Designing a helical minibinder against FlgB

How can a small protein grip helices whose surfaces mix hydrophobic side chains with polar and charged ones? It must cover nonpolar surface without stripping water from polar groups that then find no partner. That is the problem posed by our target, the flagellar basal body rod protein FlgB from Planctomycetota.

Target sequence: MGLSDTNVVLLSKLLDLTATKNKVIANNIANVNTPGYKKSDVSFEKELIKAVESKDIRKIQNLQESISVSNAKGTRKSGNNVDLDQELVSFYQMSDRHNIYLEILSQKFKGMIAAIQGK

Starting binder, 85 residues: MTKEERKEAAFELFQLLLKAAKSDSDGRKKLFDEAIDDIKVIAEENPDVKDDLLNILKEFKEKADKGMTIEEAGKLGVKFFDILD

Here is the predicted structure of the unmutated complex.
């Protein structure tokens, strides 16, 4: 009951957090040519680690990502600090993690159903 | 489709758009055609957002005929995430 429930909640939360980060990356790309635009960053890893270490399922469920405007220096004279190559790399890295989490969660559901059915 | 499956669909559509926007060859046309087919399938599976997805398909076809920049792919990606998330 406890460990399998916590793992499902954790994986579902990880999927939500990576989906949120991918959406923020899409918004940064959508504004790559917007004068004065400062990209947004999403952070959740430190708070996720703390929530997992607490072993409190409600802290995992209630975890809020931190979205902040980046102070990173841009080289563009428009004042825009979006680095398109960096955003694309970040997108593909998060996408790989999202697919890994989704595969793990799917296998846990299949295993649980098979155990119930005696398969 | 489940919420998780819809989030995955939005991600895959955005990935296709980014690949197509970086291509300037027949590969681009194939990627756009794949995205069009995927949008149609997703729209049929999700009646609550079908009209929104079909409207995006119309906008997508117009931009694909004129060429799509990476910035425009980003804007369409945001729409997919907003609709399917």
């Amino acid at each position: 009951m406890g460990l399998s429930d916590t793992n499902v909640v954790l994986l579902s939360k990880l999927l939500d957090l990576t989906a949120t980060k991918n959406k923020v990356i899409a918004n940064n790309i959508a504004n790559v040519n917007t004068p004065g635009y400062k990209k947004s960053d999403v952070s959740f890893e430190k708070e996720l680690i703390k929530a997992v270490e607490s072993k409190d399922i409600r802290k995992i469920q209630n975890l809020q990502e931190s979205i902040s405007v980046s102070n990173a220096k841009g080289t563009r004279k428009s004042g825009n600090n979006v680095d398109l190559d960096q955003e694309l790399v970040s997108f593909y890295q998060m996408s790989d993690r999202h697919n890994i989490y989704l595969e793990i969660l799917s296998q846990k559901f299949k295993g649980m159903i098979a155990a119930i059915q005696g398969k | 489709m489940t919420k998780e499956e819809r989030k995955e669909a939005a991600f895959e559509l955005f990935q296709l758009l980014l690949k197509a926007a970086k291509s300037d060859s027949d590969g681009r046309k194939k990627l756009f055609d794949e995205a069009i087919d995927d949008i149609k399938v997703i729209a049929e599976e999700n009646p609550d957002v079908k009209d929104d997805l079909l409207n995006i398909l119309k906008e997508f076809k117009e931009k694909a005929d004129k060429g799509m920049t990476i910035e425009e792919a980003g804007k369409l990606g945001v729409k997919f995430f907003d609709i399917l998330d």

All structures and binding outcomes here are computed, not measured. Each round mutates the best binder so far, called the reference. The first reference is the starting design, which cannot be placed reliably on the target.

In round 1, Phe11Thr and Glu71Leu are predicted to destabilize the complex. Helix 1 loses an aromatic ring and helix 4 a negative charge, but neither design docks reliably, so contacts offer no explanation.

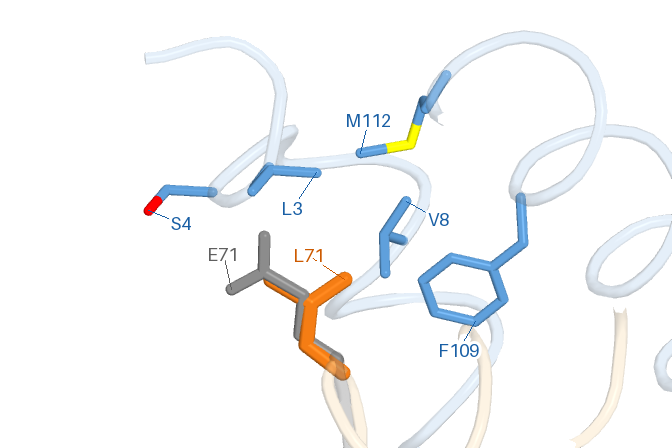
Glu71Leu near target Val8, Phe109 and Met112, with the old binder overlaid on the new pose (old side chain gray, new orange, target residues blue). Each close-up shows one of several predicted models, with close polar atoms joined by dashes; the discussion ignores those that don't recur across predictions.

Round 2 brings Phe11Trp and Leu18Lys: a worse binder, by prediction. Helix 1 gains a larger ring and a charge, and the binding mode remains uncertain.

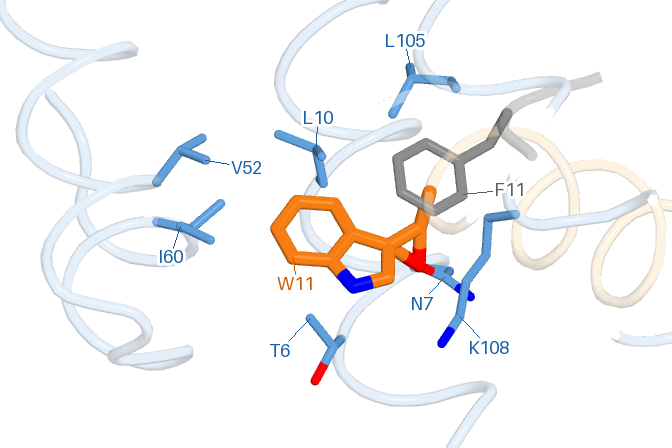
Phe11Trp near target Leu10, Val52 and Leu105, with the old binder overlaid on the new pose.

In round 3, Gln15Met leaves the design a weaker predicted binder. A nonpolar thioether replaces an amide on helix 1, again without trustworthy contacts to interpret.

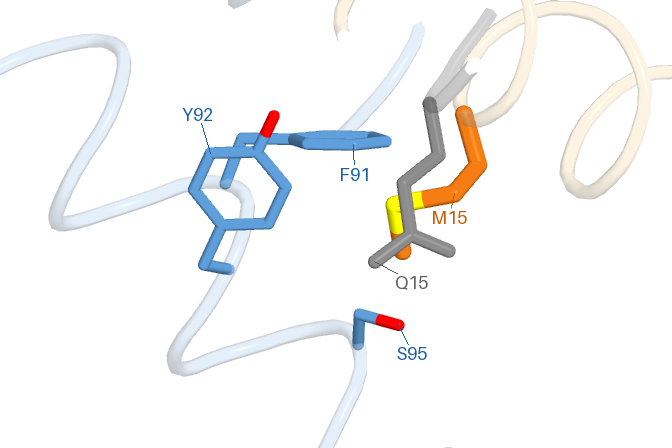
Gln15Met with target Phe91, Tyr92 and Ser95.

With Val78Trp in round 4, predicted binding weakens. The mutation adds considerable bulk to helix 4, but the placement is too uncertain to tell whether crowding is responsible.

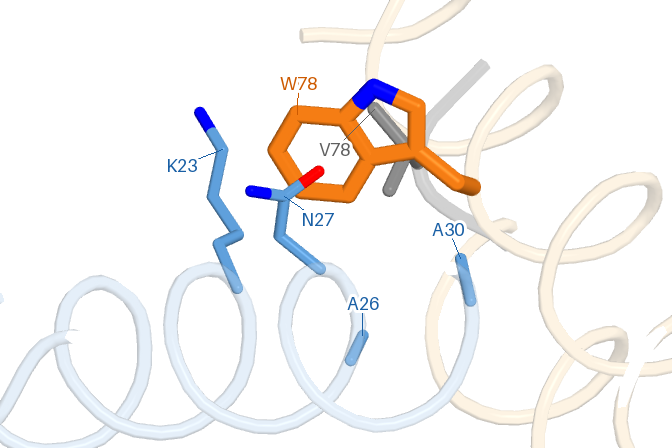
Val78Trp with target Lys23, Ala26, Asn27 and Ala30.

Once Glu4Ile and Ile39Val are made in round 5, the modelled interaction is greatly strengthened. A defined pose appears, with binder helices 1 and 4 facing FlgB. Ile4, on helix 1, only grazes target Ser12 and Leu15, while Val39, on helix 2, makes no lasting target contact. Such light contact hardly explains the gain. Removing a charge or adjusting the binder's own packing may contribute, but neither mutation can be credited alone. Both enter the reference.

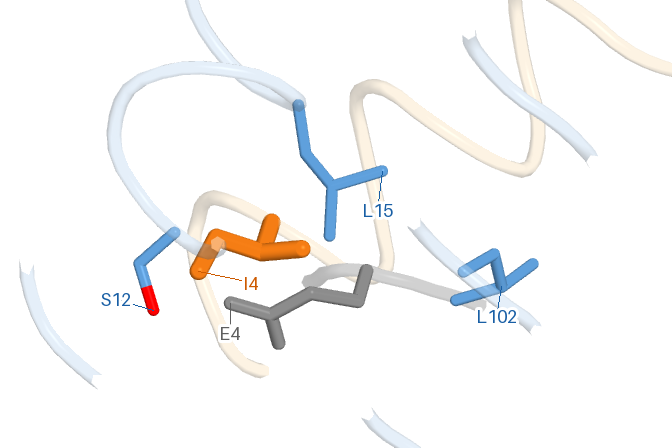
Glu4Ile with target Ser12, Leu15 and Leu102.

Round 6 examines Phe11Trp with Phe14Leu, and computed binding is diminished. Binder Phe11 lies against target Asn22, Phe91, Ser95 and His98; tryptophan trades the first two for Ala19 and Asn99. Leucine at 14 keeps target Ala26 and Phe91. Contacts also shift elsewhere, with target Leu88 passing from binder Leu18 to Lys22, which suggests that the pair disturbs how helix 1 sits.

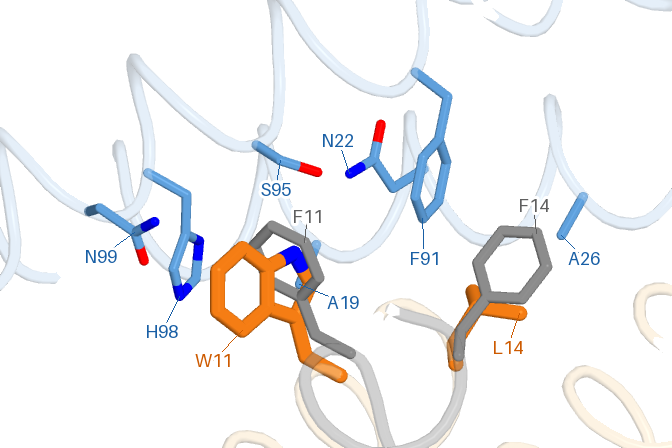
Phe11Trp and Phe14Leu with target Ala19, Ala26, Phe91 and His98.

The predicted outcome of Ile70Phe and Phe81His, in round 7, is a strongly destabilized complex. On helix 4, Ile70 covers target Leu84 and Leu88, and Phe81 rests on target Asn22, Lys23 and Ala26. The variant loses its defined pose, perhaps through extra bulk at 70, a more polar ring at 81, or both.

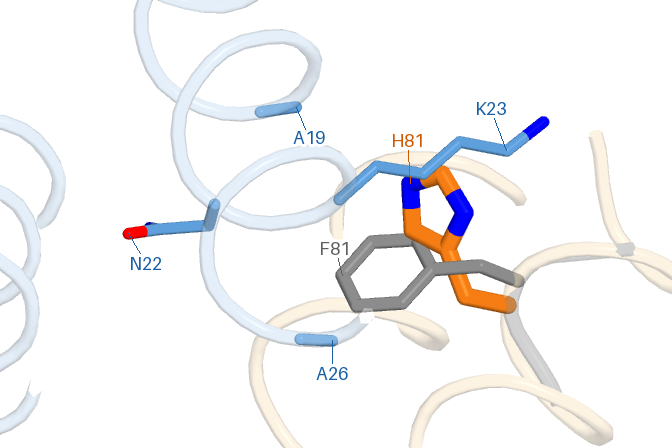
Phe81His overlaid on the earlier pose, with target Asn22, Lys23 and Ala26.

Round 8 brings Lys7His and Lys75Val: a far worse predicted binder. In the reference, Lys7 forms a salt bridge with target Asp16 and touches Ala19, while binder Lys75 meets target Ala30. Both long, charged side chains give way to shorter ones, and docking becomes unreliable. Their effects cannot be separated.

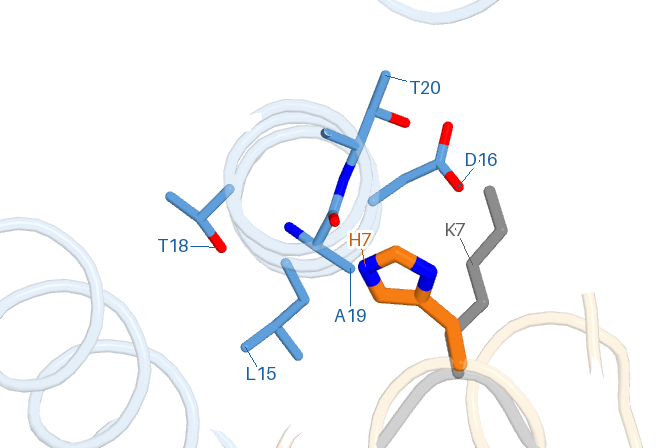
Lys7His overlaid on the earlier pose, with target Asp16 and Ala19.

In round 9, Glu8Tyr and Phe81Glu leave a much weaker binder in the model. Binder Glu8 normally hydrogen-bonds to target His98 and touches Leu102, but the variant has no dependable placement. Disturbing that bond, or replacing the packing ring at 81 with a carboxylate, could be responsible.

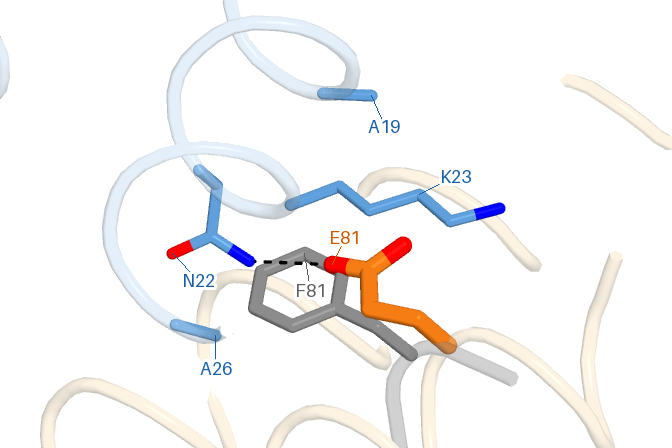
Phe81Glu with target Ala19, Asn22, Lys23 and Ala26.

With Glu71His and Gly74Ile in round 10, predicted binding weakens sharply. Binder Glu71 lies along target loop residues Val32 and Asn33, hydrogen-bonding to the latter. Binder Gly74 skims target Ala26, Ile29 and Ala30, where a branched side chain may not fit. The pose becomes uncertain, and either mutation could be the cause.

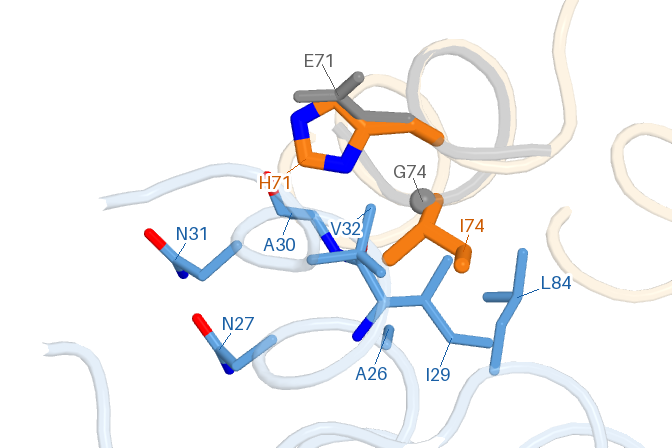
Glu71His and Gly74Ile overlaid on the earlier pose, with target Ala26, Ile29, Ala30 and Val32.

Once Leu18Phe is made in round 11, the computed interaction is severely undermined. Leucine on helix 1 nestles against target Leu88 and Phe91, whereas the phenylalanine variant finds no reliable placement. Both side chains are hydrophobic, so size and shape probably matter here.

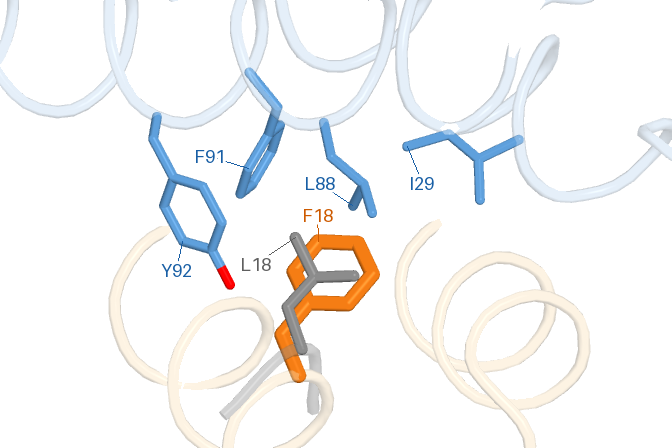
Leu18Phe with target Ile29, Leu88, Phe91 and Tyr92.

Round 12 examines Lys75Gln, which diminishes predicted binding. Either side chain on helix 4 touches target Ala30, so the contacts do not explain the loss.

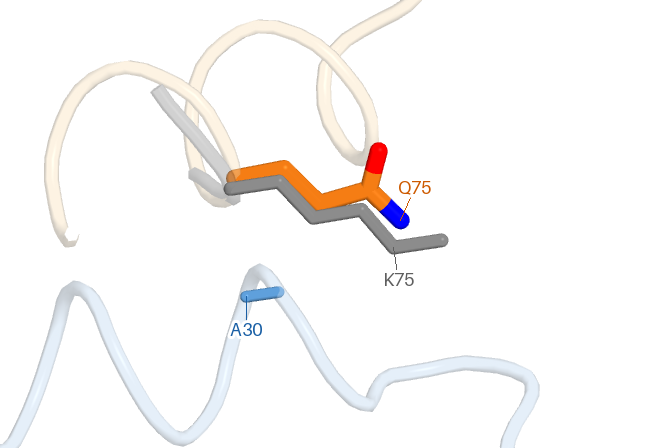
Lys75Gln with target Ala30.

In round 13, Lys7Asp and Glu8Trp are expected to destabilize the complex. Aspartate still touches target Ala19, but puts a like charge beside target Asp16 in place of the salt bridge. Tryptophan lies against target His98 and Leu102 without glutamate's hydrogen bond. Repulsion and the missing bond are both plausible costs.

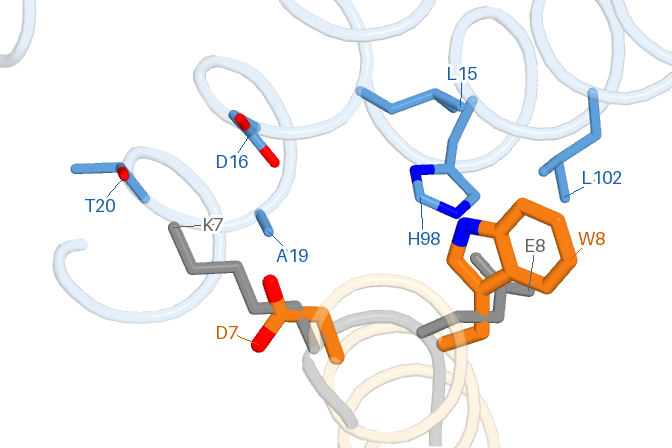
Lys7Asp and Glu8Trp with target Asp16, Ala19, His98 and Leu102.

Round 14 brings Phe11Ile: a better binder, by prediction. Isoleucine keeps target Phe91 and His98, gives up Asn22 and Ser95, and gains Ala19. A compact hydrophobic side chain may fit more comfortably between the two target helices. The earlier losses with polar threonine and bulky tryptophan agree with this reading, although each came with another mutation. Ile11 joins the reference.

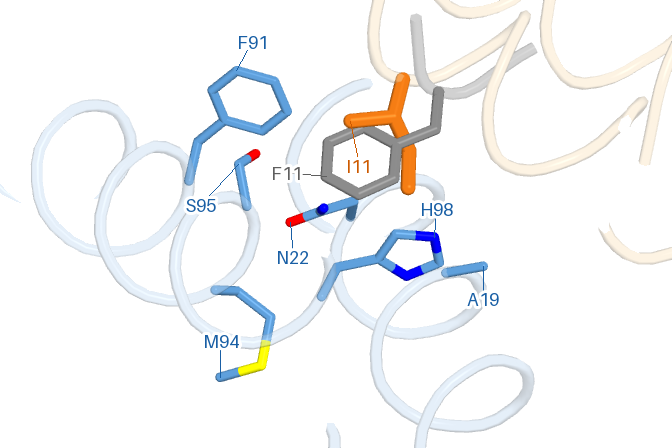
Phe11Ile with target Ala19, Asn22, Phe91 and His98.

In round 15, Lys75Asn leaves an about equally good predicted binder. Asparagine only brushes target Ala30, which binder Glu71 now contacts as well. A positive charge at 75 therefore seems dispensable, though why glutamine fares worse is unclear. The reference keeps lysine.

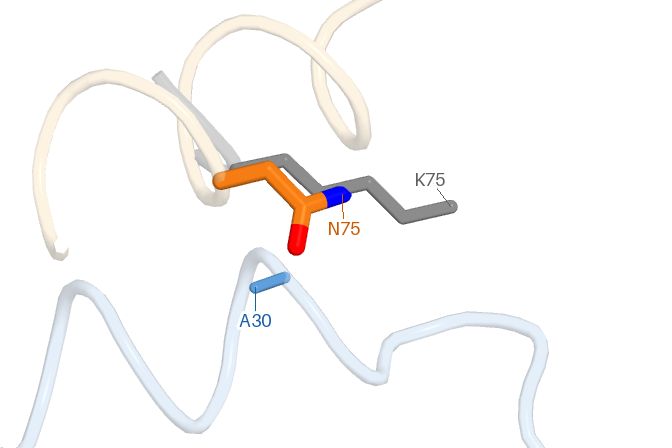
Lys75Asn with target Ala30.

With Phe14Ser in round 16, modelled binding weakens. The ring on helix 1 spans target Ala26 and Phe91, while serine reaches only Phe91. Binder Ile11 also loses target Phe91, and a new contact between binder Leu18 and target Ile29 apparently fails to make up for the lost nonpolar packing.

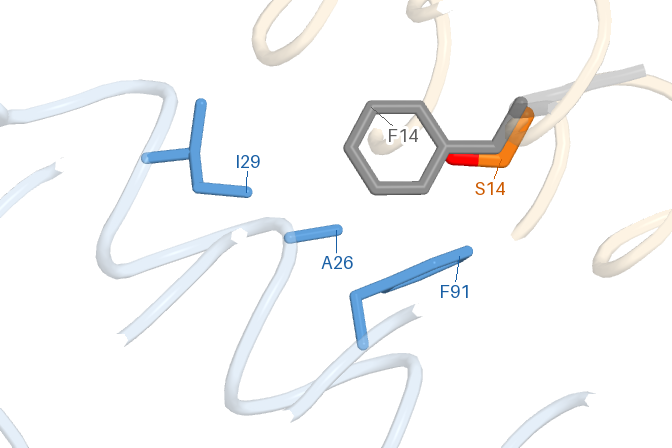
Phe14Ser with target Ala26, Ile29 and Phe91.

Once Phe81Ser is made in round 17, the predicted interaction is undermined. Serine retains target Lys23 but loses Asn22 and Ala26. Elsewhere, binder Ile70 gains target Leu88, and binder Ile11 loses target Phe91. This single mutation suggests that a broad nonpolar surface matters at 81, consistent with the histidine and glutamate double mutants.

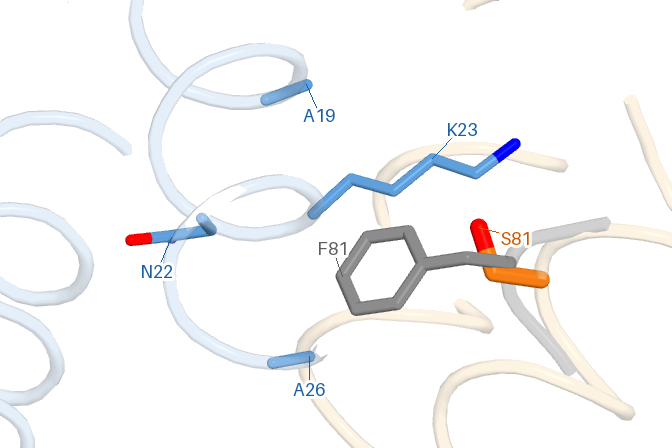
Phe81Ser with target Asn22, Lys23 and Ala26.

Round 18 examines Lys7Asn, and computed binding is enhanced. Asparagine keeps target Ala19 but gives up the salt bridge to target Asp16, so its contacts do not explain the gain. Exposed salt bridges often contribute little, and a short neutral amide may cost less to hold in place than flexible lysine. Asn7 joins the reference.

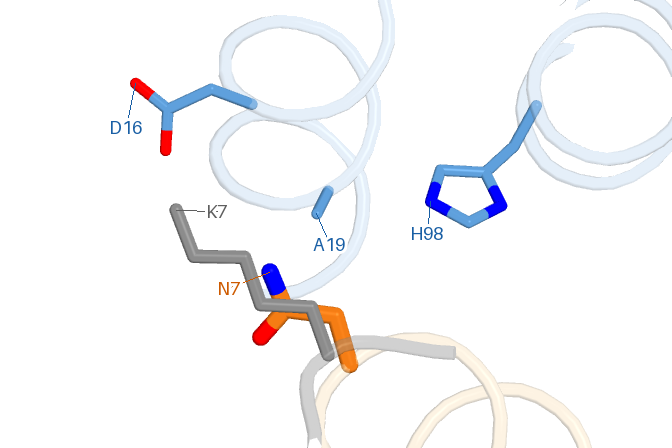
Lys7Asn with target Asp16, Ala19 and His98.

The best design overall carries Glu4Ile, Lys7Asn, Phe11Ile and Ile39Val. It is predicted to bind far better than the start, through a confidently modelled interface.

Final sequence: MTKIERNEAAIELFQLLLKAAKSDSDGRKKLFDEAIDDVKVIAEENPDVKDDLLNILKEFKEKADKGMTIEEAGKLGVKFFDILD

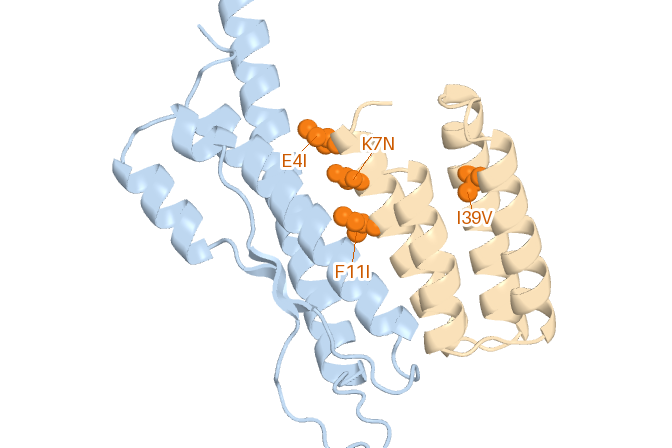
The final complex, with the target pale blue, the binder pale orange and side chains that differ from the start as orange spheres.

For this target, the predictions favor a closely fitted hydrophobic center on binder helices 1 and 4. Compact Ile11, aliphatic Leu18 and aromatic Phe14 and Phe81 together cover a target patch around Ala19, Ala26, Leu88 and Phe91. Binder Ile4, Ile70 and Val78 extend the packing to target Leu15, Leu84 and Asn27, respectively.

Polar partners surround this center in the model. Binder Glu8 and Glu71 hydrogen-bond to target His98 and Asn33, respectively. Binder Lys3 pairs with target Asp16, and binder Asp82 and Asp85 with target Lys23, although no round tests these salt bridges. Position 7 does best with neutral asparagine, and 75 accepts lysine or asparagine better than glutamine.

The predictions argue against serine at 14 or 81, phenylalanine at 18 and, on the uncertainly placed starting design, methionine at 15 or tryptophan at 78. More tentatively, because the evidence comes from paired mutations, they disfavor added bulk at 11, 70 or 74, a negative charge beside target Asp16, and replacing either hydrogen-bonding glutamate.